# Designing a minibinder against CsiV

A tyrosine on a strand of the target offers a binder both an aromatic face and a hydroxyl group, in a site where charged and nonpolar side chains lie close together. The target is CsiV, a peptidoglycan-binding protein from Halopseudomonas, and the binder is a helical protein of 83 residues.

Target sequence: MKSARSLLSNGAALLCLTLIAASVRAQNPETVIVEVAFFSQPSSRLLPAEPADLDWADQALVLRETANSQVREIDTTRQELNDEMARMSRQGYRLQLHKAWTQPVGLGMPIAVTDTDSPASNMGTDPQRVQGLVGIDQGSGLEANVSFWLNHVAADGSPITERIEQTRKLRLDETHYLDHPSLGVLIRLRAN

Starting binder: NSFEILEYILRNIDKVLKVYDKGKRLSKDDARKYAKFFDSISTEELEELVREYNKKSEKPLNVIEVILRFRKAKFLLREILEQ

Backbone model:
């Protein structure tokens, strides 16, 4: 064990993924709880990105507006990320959004979340500070497709957007960190 | 074995953080060597190693804490190299 290329070629990661995929298929629940926490980091360098399109949520179910009875925000007493969020805070991360909800694992559409109480119909007219899309797919295992935009103002007064966009294989009952130079996401998936 | 790989990674993280905690600075040559090693390890790979270790350990590690220490070490190295 002398280098990280040795780690990549060892096959340990492939073995773990194989075993986990087999377990996930045998034990996939019909309904899951999805929990996300989105953060900014105190960083000397901002990484500008394009703002979300005006129709960014048109192909999503907006969490607080959806008529789908199987998509429901959970009571905050059932949230499980608070200890990990405290760890993030101690490292200088600033919480921007924390949401948790139930959904069918095979929903087939992303969930849209924002930092305001405004209805989803208002998201296309006035930029929210936080816009998020979270999709769960059931390919060969559970996979999350996560996008978050943070809209704020640069020092010179001009608007600036930062974005994290990642696809990540998830394991039930485990907290995953999605890495980005100036942002970060914790995501956790569990059976309902 | 994957446990030895994880221990090696954790020792390197600790060495970088320990130098910083003592108020010292790594040379640019040493920082470059650590950064090259850490750049070859993704956070996803590190998570997997910790999870595998936790399956058999009596004292499991917190995955998020390990990742945050890893990122802190990488940030400190970057600061040295960009001066």
């Amino acid at each position: 064990m002398k280098s990280a290329r040795s780690l990549l070629s060892n096959g340990a990661a492939l073995l773990c993924l194989t075993l986990i995929a087999a377990s996930v298929r045998a034990q996939n629940p019909e309904t899951v709880i999805v929990e996300v926490a989105f953060f900014s980091q105190p960083s000397s360098r901002l990484l500008p990105a394009e703002p979300a399109d005006l129709d960014w949520a048109d192909q999503a179910l907006v969490l607080r507006e959806t008529a789908n009875s199987q998509v429901r925000e959970i009571d905050t007493t059932r949230q499980e990320l608070n200890d990990e969020m405290a760890r993030m805070s101690r490292q200088g991360y600033r919480l921007q959004l924390h949401k948790a909800w139930t959904q069918p694992v095979g929903l087939g559409m992303p969930i849209a979340v924002t930092d305001t109480d405004s209805p989803a119909s208002n998201m296309g007219t006035d930029p929210q500070r936080v816009q998020g899309l979270v999709g769960i797919d059931q390919g060969s295992g559970l996979e999350a497709n996560v996008s978050f935009w943070l809209n704020h103002v640069a020092a010179d007064g001009s608007p600036i957007t930062e974005r994290i966009e990642q696809t990540r294989k998830l394991r039930l009952d485990e907290t995953h960190y999605l890495d980005h130079p100036s942002l970060g996401v914790l995501i956790r998936l569990r059976a309902n | 074995n994957s446990f030895e790989i994880l221990e090696y990674i954790l020792r390197n993280i600790d060495k970088v953080l320990k130098v910083y905690d003592k108020g010292k600075r790594l040379s640019k040559d040493d920082a470059r060597k650590y950064a090259k090693f850490f750049d070859s390890i993704s956070t996803e790979e590190l998570e997997e190693l910790v999870r595998e270790y936790n399956k058999k350990s009596e004292k499991p590690l917190n995955v998020i804490e390990v990742i945050l220490r890893f990122r802190k070490a990488k940030f400190l190295l970057r600061e040295i190299l960009e001066q």

All structures and binding changes described here are computed predictions, not experimental observations.

That tyrosine is Tyr177. The binder's third helix runs past the target's Arg168, Arg171 and the stretch from Glu174 to Asp179. Its fourth helix meets Tyr177 and a target helix carrying Glu84, Arg87, Met88 and Gln91. Each step makes one or more replacements in the binder and compares the result with the running best, initially the starting design.

1. What does I13T/E52A do to the starting design? It comes out ahead in the prediction and becomes the running best. The binder's position 13, in the first helix, and position 52, in the third, have no steady hold on the target before or after. The contacts therefore do not explain the gain, and neither replacement can be credited alone.

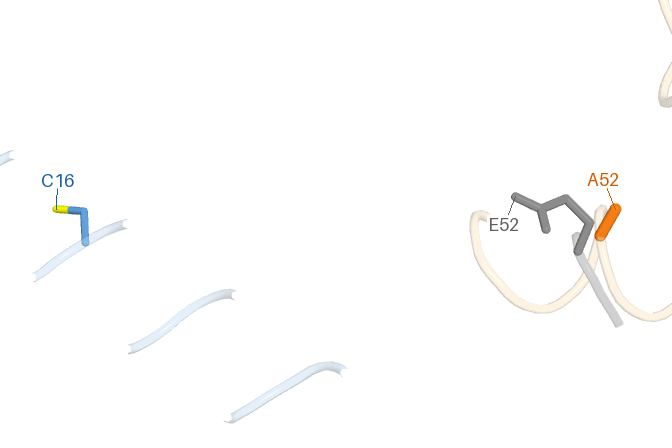
E52A is shown near the target's Cys16, with the old side chain gray, the new one orange and target residues blue, as in all the close-ups. Dashes in these pictures mark polar contacts in a single prediction; only those that persist from model to model count as bonds in the text.

2. How does E44Q/N62D compare? The pair scores below the running best and is dropped. In the binder's third helix, Gln44 still rests against the target's Arg168 but lacks the charge for the salt bridge that Glu44 makes. In the loop before the fourth helix, Asp62 gains a salt bridge to the target's Arg87 and gives up the hydrogen bond from Asn62 to the target's Glu84. The binder's Glu47 also loses its packing against the target's His176. The new charge pair apparently does not cover these losses.

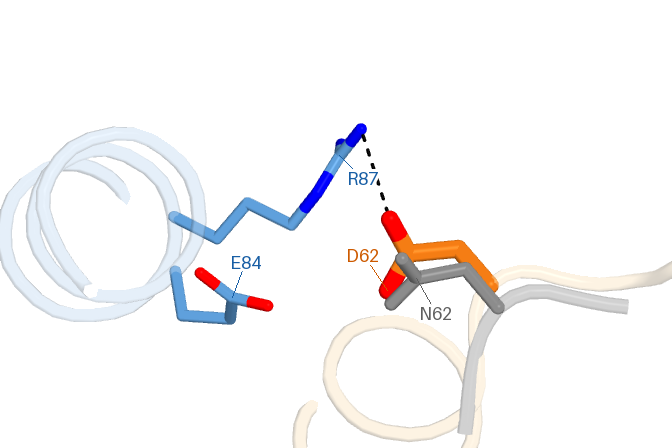
N62D is shown with the target's Glu84 and Arg87.

3. What follows from T43N, in the third helix? This variant comes out behind in the prediction, so Thr43 stays. Threonine lies against the target's Asp179, whereas asparagine only grazes Asp179 and Arg168. Packing is also lost between the binder's Glu47 and the target's His176, and between the binder's Leu68 and the target's Arg87. The compact, branched threonine may help seat the binder as a whole.

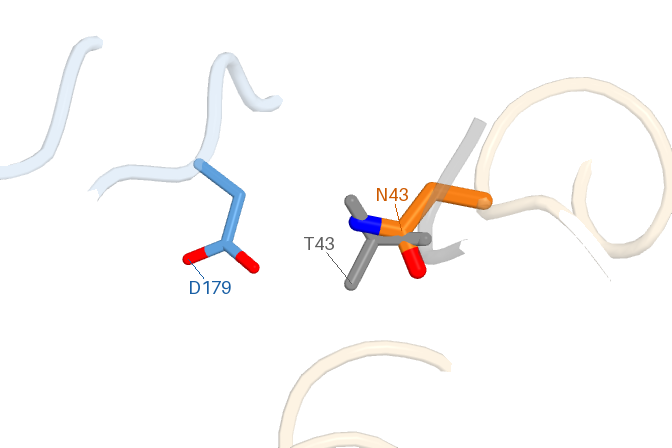
T43N is shown with the target's Asp179.

4. Where does E44A/E48N land? It scores below the running best and is set aside. These glutamates of the third helix form salt bridges with the target's Arg168 and Arg171, respectively. Ala44 keeps only nonspecific contact with Arg168, and Asn48 hardly reaches Arg171. Removing negative charge opposite the arginines is a likely cause, although the cost cannot be divided between the replacements.

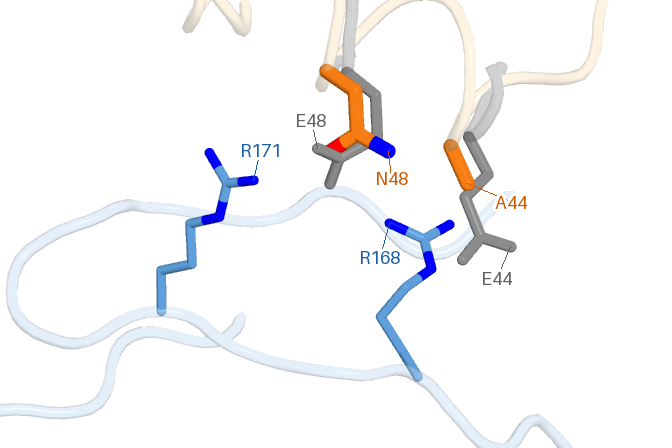
E44A/E48N is shown with the target's Arg168 and Arg171.

5. What is the effect of L81I, near the end of the fourth helix? It scores about level with the running best and is not adopted. Neither side chain makes lasting contact with the target, so exchanging one nonpolar residue for another of the same size gives the interface little to respond to.

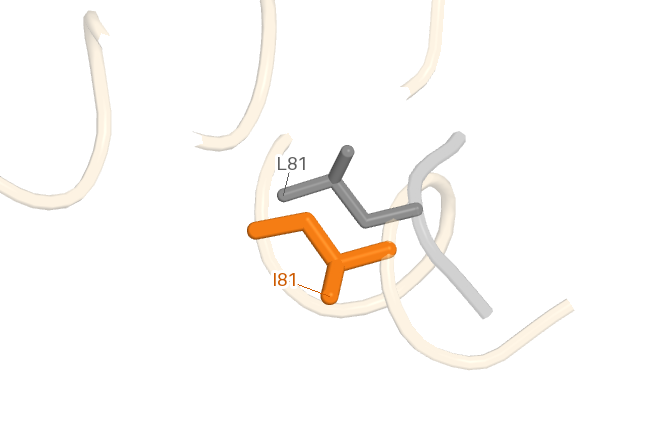
L81I is shown with no target residue close enough to draw.

6. How does R51I/I67Q fare? The prediction puts it behind, and both replacements are discarded. From the third helix, Arg51 forms a salt bridge with the target's Glu174 and a hydrogen bond to the backbone of Thr175. Ile51 can make neither and simply leans on Arg171 and Glu174. In the fourth helix, Gln67 still touches the target's Tyr177, but offers the ring a more polar partner than isoleucine does. Either change could be responsible, and a new salt bridge from the binder's Glu47 to Arg171 does not rescue the pair.

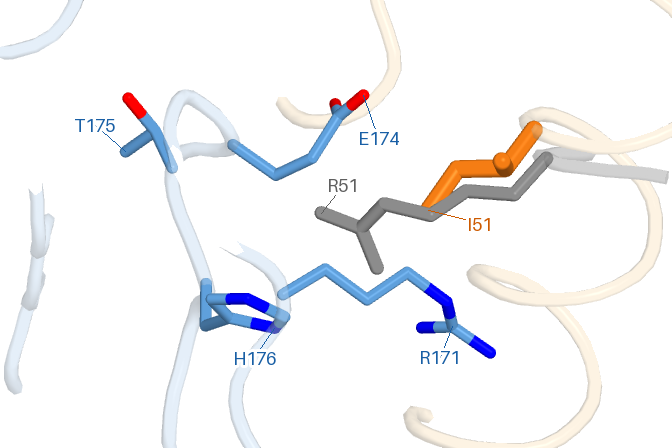
R51I is shown with the target's Arg171, Glu174, Thr175 and His176.

7. What happens with E47T, in the third helix? The design scores far below the running best, and Glu47 is retained. The glutamate forms a salt bridge with the target's Arg168 while hydrogen bonding to His176 and lying against it. Threonine keeps no steady contact at all, presumably because it has neither the reach nor the charge.

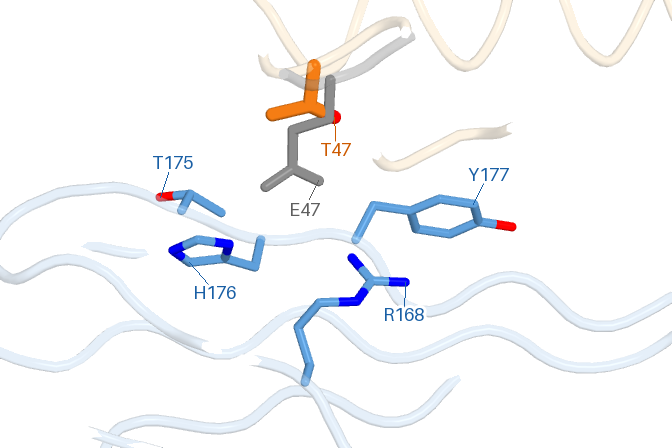
E47T is shown with the target's Arg168, Thr175, His176 and Tyr177.

8. What does R51H bring? It comes out ahead in the prediction and is carried forward. The binder gives up the arginine's salt bridge to the target's Glu174 and its hydrogen bond to the Thr175 backbone. In exchange, His51 nestles against Arg171 and Glu174 and hydrogen bonds to both. A mostly neutral ring may suit this mixed-charge patch better than a positive side chain beside the target's arginines. Ile51 is also neutral, but it lacks a ring and polar groups, and was tried only together with I67Q.

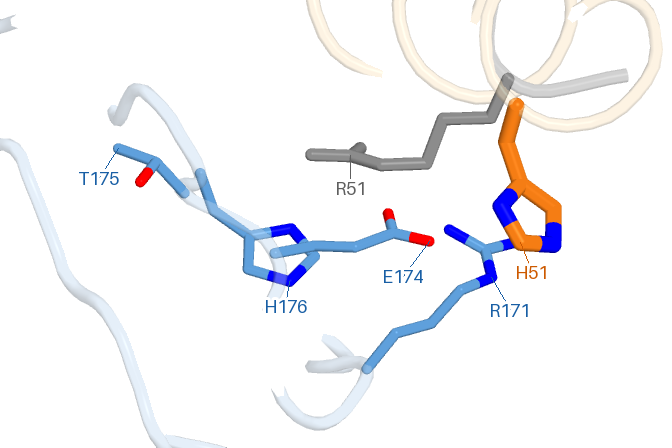
R51H is shown with the target's Arg171, Glu174, Thr175 and His176.

9. And K55R, one turn further along the same helix? It scores above the running best and takes its place. Lys55 has no stable contact, but Arg55 forms a salt bridge with the target's Glu174 and lies along Arg171, despite their like charges. The binder's His51 leaves Arg171 and hydrogen bonds to the Thr175 backbone, its Glu48 loses the salt bridge to Arg171, and its Ile64 gains contact with the target's Met88. Arginine's broad, flat tip plausibly engages Glu174 in a way that lysine's does not.

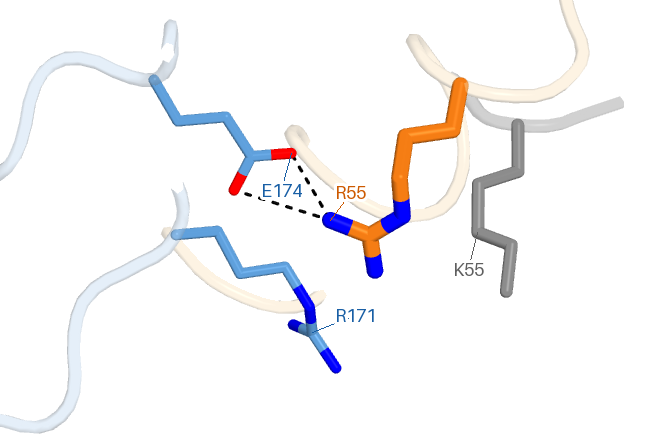
K55R is shown with the target's Arg171 and Glu174.

10. How does the charge reversal E58K turn out? The prediction is essentially unchanged, and the running best keeps Glu58. This residue sits in the loop after the third helix, where neither glutamate nor lysine engages the target consistently. Without a partner, the sign of the charge seems to matter little.

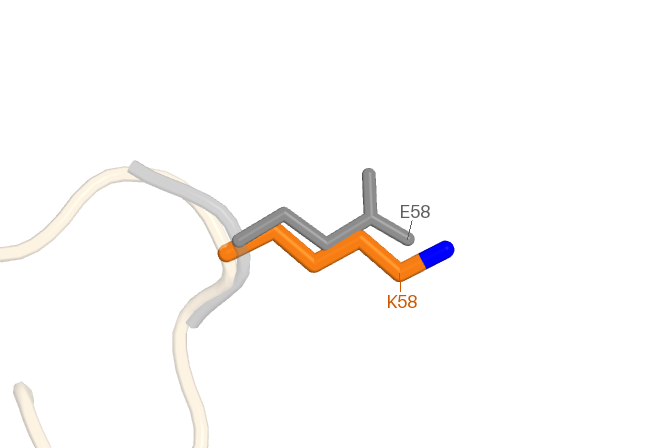
E58K is shown with no target residue near enough to appear.

11. What comes of L68K, in the fourth helix? It falls far behind in the prediction and is not kept. Leu68 fits among the target's Arg87, Met88, Gln91 and Tyr93, whereas the lysine variant cannot be placed reliably on the target. A likely reason is that this spot needs a nonpolar side chain, and lysine would bring a partly buried positive charge close to Arg87.

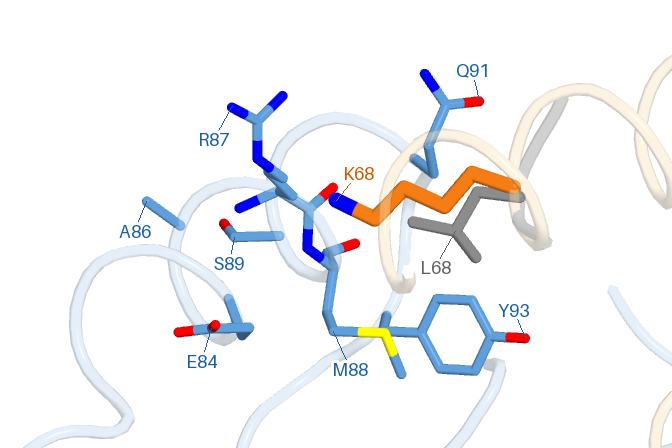
L68K, laid onto the earlier design's pose, is shown with nearby target residues including Arg87, Met88, Gln91 and Tyr93.

12. Where does E47K place the design? It scores far below the running best, which stays as it is. By now Glu47 hydrogen bonds to the backbone of the target's Tyr177, besides engaging Arg168 and His176. With lysine, the prediction settles on no trustworthy binding arrangement. Attraction to Arg168 would become repulsion, and lysine cannot accept hydrogen bonds as a carboxylate does.

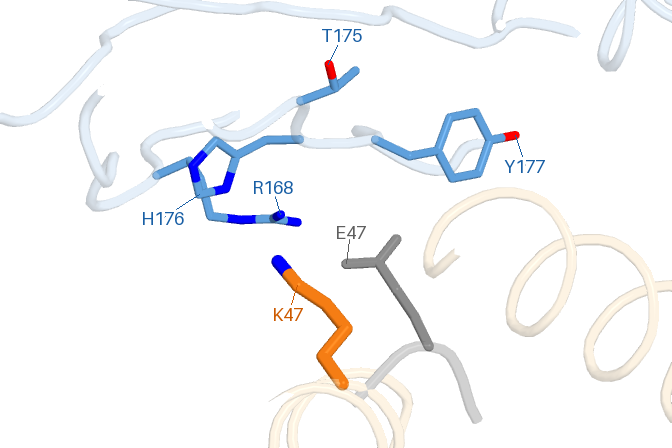
E47K is shown with the target's Arg168, Thr175, His176 and Tyr177.

13. What about Y8K/N62D? The pair scores about the same as the running best and is not carried forward. Position 8, in the binder's first helix, has no steady target contact here with either residue. Asp62 turns the hydrogen bond that Asn62 now makes with the target's Arg87 into a salt bridge, while the binder's Ile64 loses touch with the target's Thr175. This hints that E44Q caused the setback in step 2, but the backgrounds differ and N62D is never tried alone.

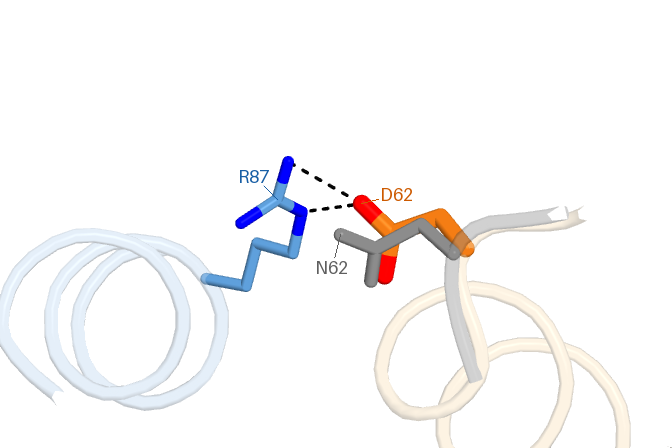
N62D is shown with the target's Arg87.

14. How does E47H perform? It comes out far behind in the prediction, so the glutamate remains. His47 hydrogen bonds to the target's Arg168 and the Tyr177 backbone, and rests against His176 and Tyr177, but the salt bridge and the hydrogen bond to His176 are gone. The binder's Thr43 also lets go of the target's Asp179, and its Glu44 loses the salt bridge to Arg168. Threonine, lysine and histidine all lack a negative charge, which suggests that contact alone is not enough here.

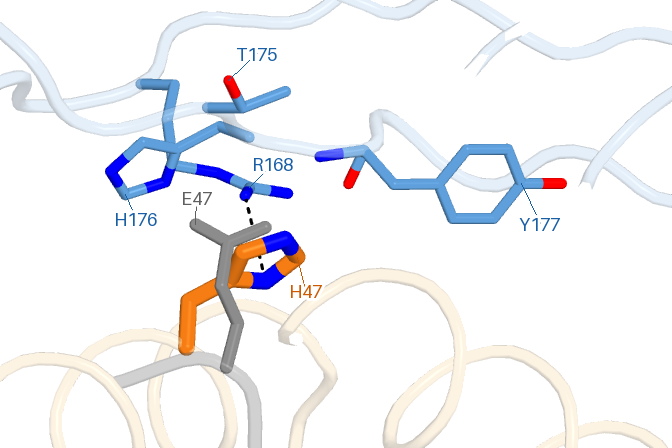
E47H is shown with the target's Arg168, Thr175, His176 and Tyr177.

15. What difference does H51F make? It comes out roughly even in the prediction, and His51 is kept. The binder shifts, and Phe51 lies against the target's Arg171, Glu174 and His176 without the hydrogen bond to the Thr175 backbone. The binder's Glu48 regains its salt bridge to Arg171, while its Arg55 loses hold of Arg171 and Glu174 and its Thr43 stops hydrogen bonding to Asp179. Packing by a neutral ring may thus matter more at position 51 than any particular hydrogen bond.

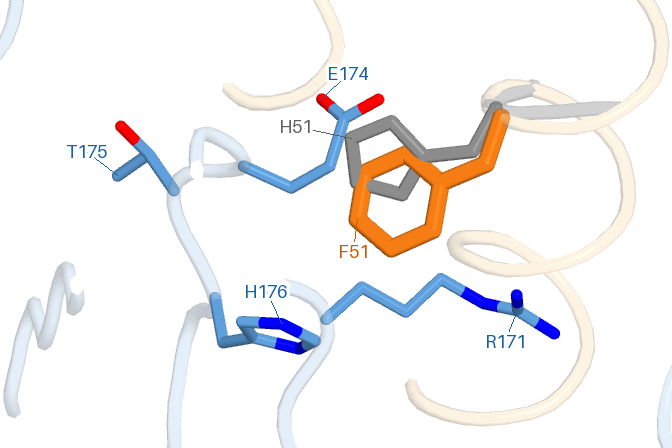
H51F is shown with the target's Arg171, Glu174, Thr175 and His176, with the old binder laid onto the new pose.

16. What results from T43K/E47K? The variant scores far below the running best and is dropped. It removes the hydrogen bond from Thr43 to the target's Asp179 along with the network around Glu47, and no dependable placement emerges. Lys43 could in principle pair with Asp179, but E47K alone already gives a large setback, so little can be learned about T43K itself.

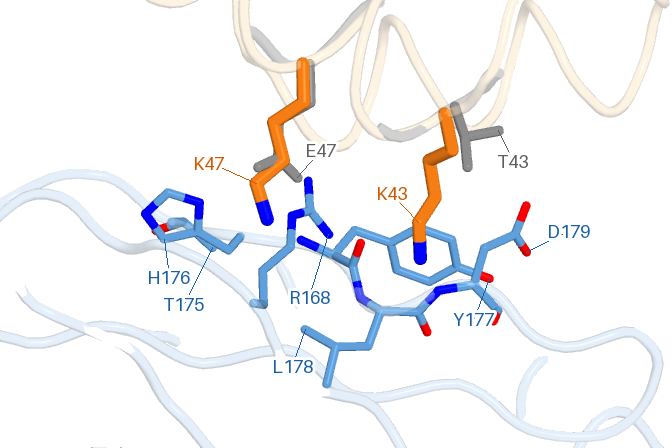
T43K/E47K, laid onto the earlier design's pose, is shown with the target's Arg168 and residues Thr175 to Asp179.

The best design overall is the one from step 9, carrying I13T/R51H/E52A/K55R. It comes out far ahead of the start in the prediction, with a confidently modelled interface.

Final binder: NSFEILEYILRNTDKVLKVYDKGKRLSKDDARKYAKFFDSISTEELEELVHAYNRKSEKPLNVIEVILRFRKAKFLLREILEQ

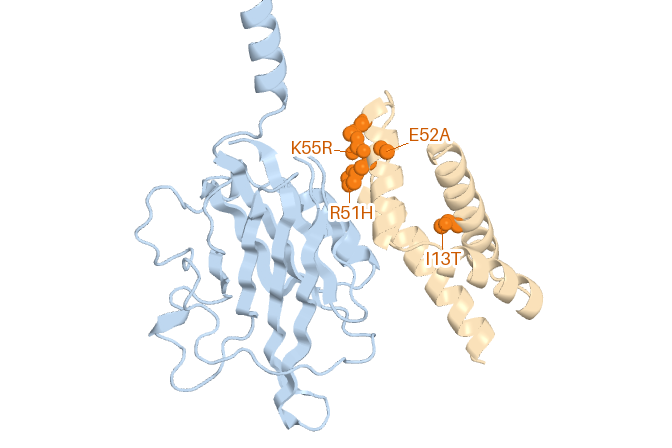
The whole final complex is shown with the target pale blue, the binder pale orange and the side chains that differ from the start as orange spheres.

Against this target, the predictions most strongly favor a glutamate at binder position 47, facing the target's Arg168, His176 and Tyr177 backbone, and a nonpolar leucine at 68, among Arg87, Met88, Gln91 and Tyr93. They also favor threonine at 43 beside Asp179, a neutral ring such as histidine or phenylalanine at 51, and arginine at 55 to pair with Glu174. An acid at 44, opposite Arg168, looks useful, though it is only changed in combination.

The modelled interface also rests on binder residues never varied alone. Ile64 covers the target's Glu84, Met88, Thr175 and Leu186, and Ile67 lies against Tyr177. Asn62 and Glu65 engage Arg87, while Arg71 reaches Tyr93, Tyr177 and Asp179. The predictions argue against removing or reversing the charge at 47, putting lysine at 68, using asparagine at 43, or neutralizing 44 and 48 together.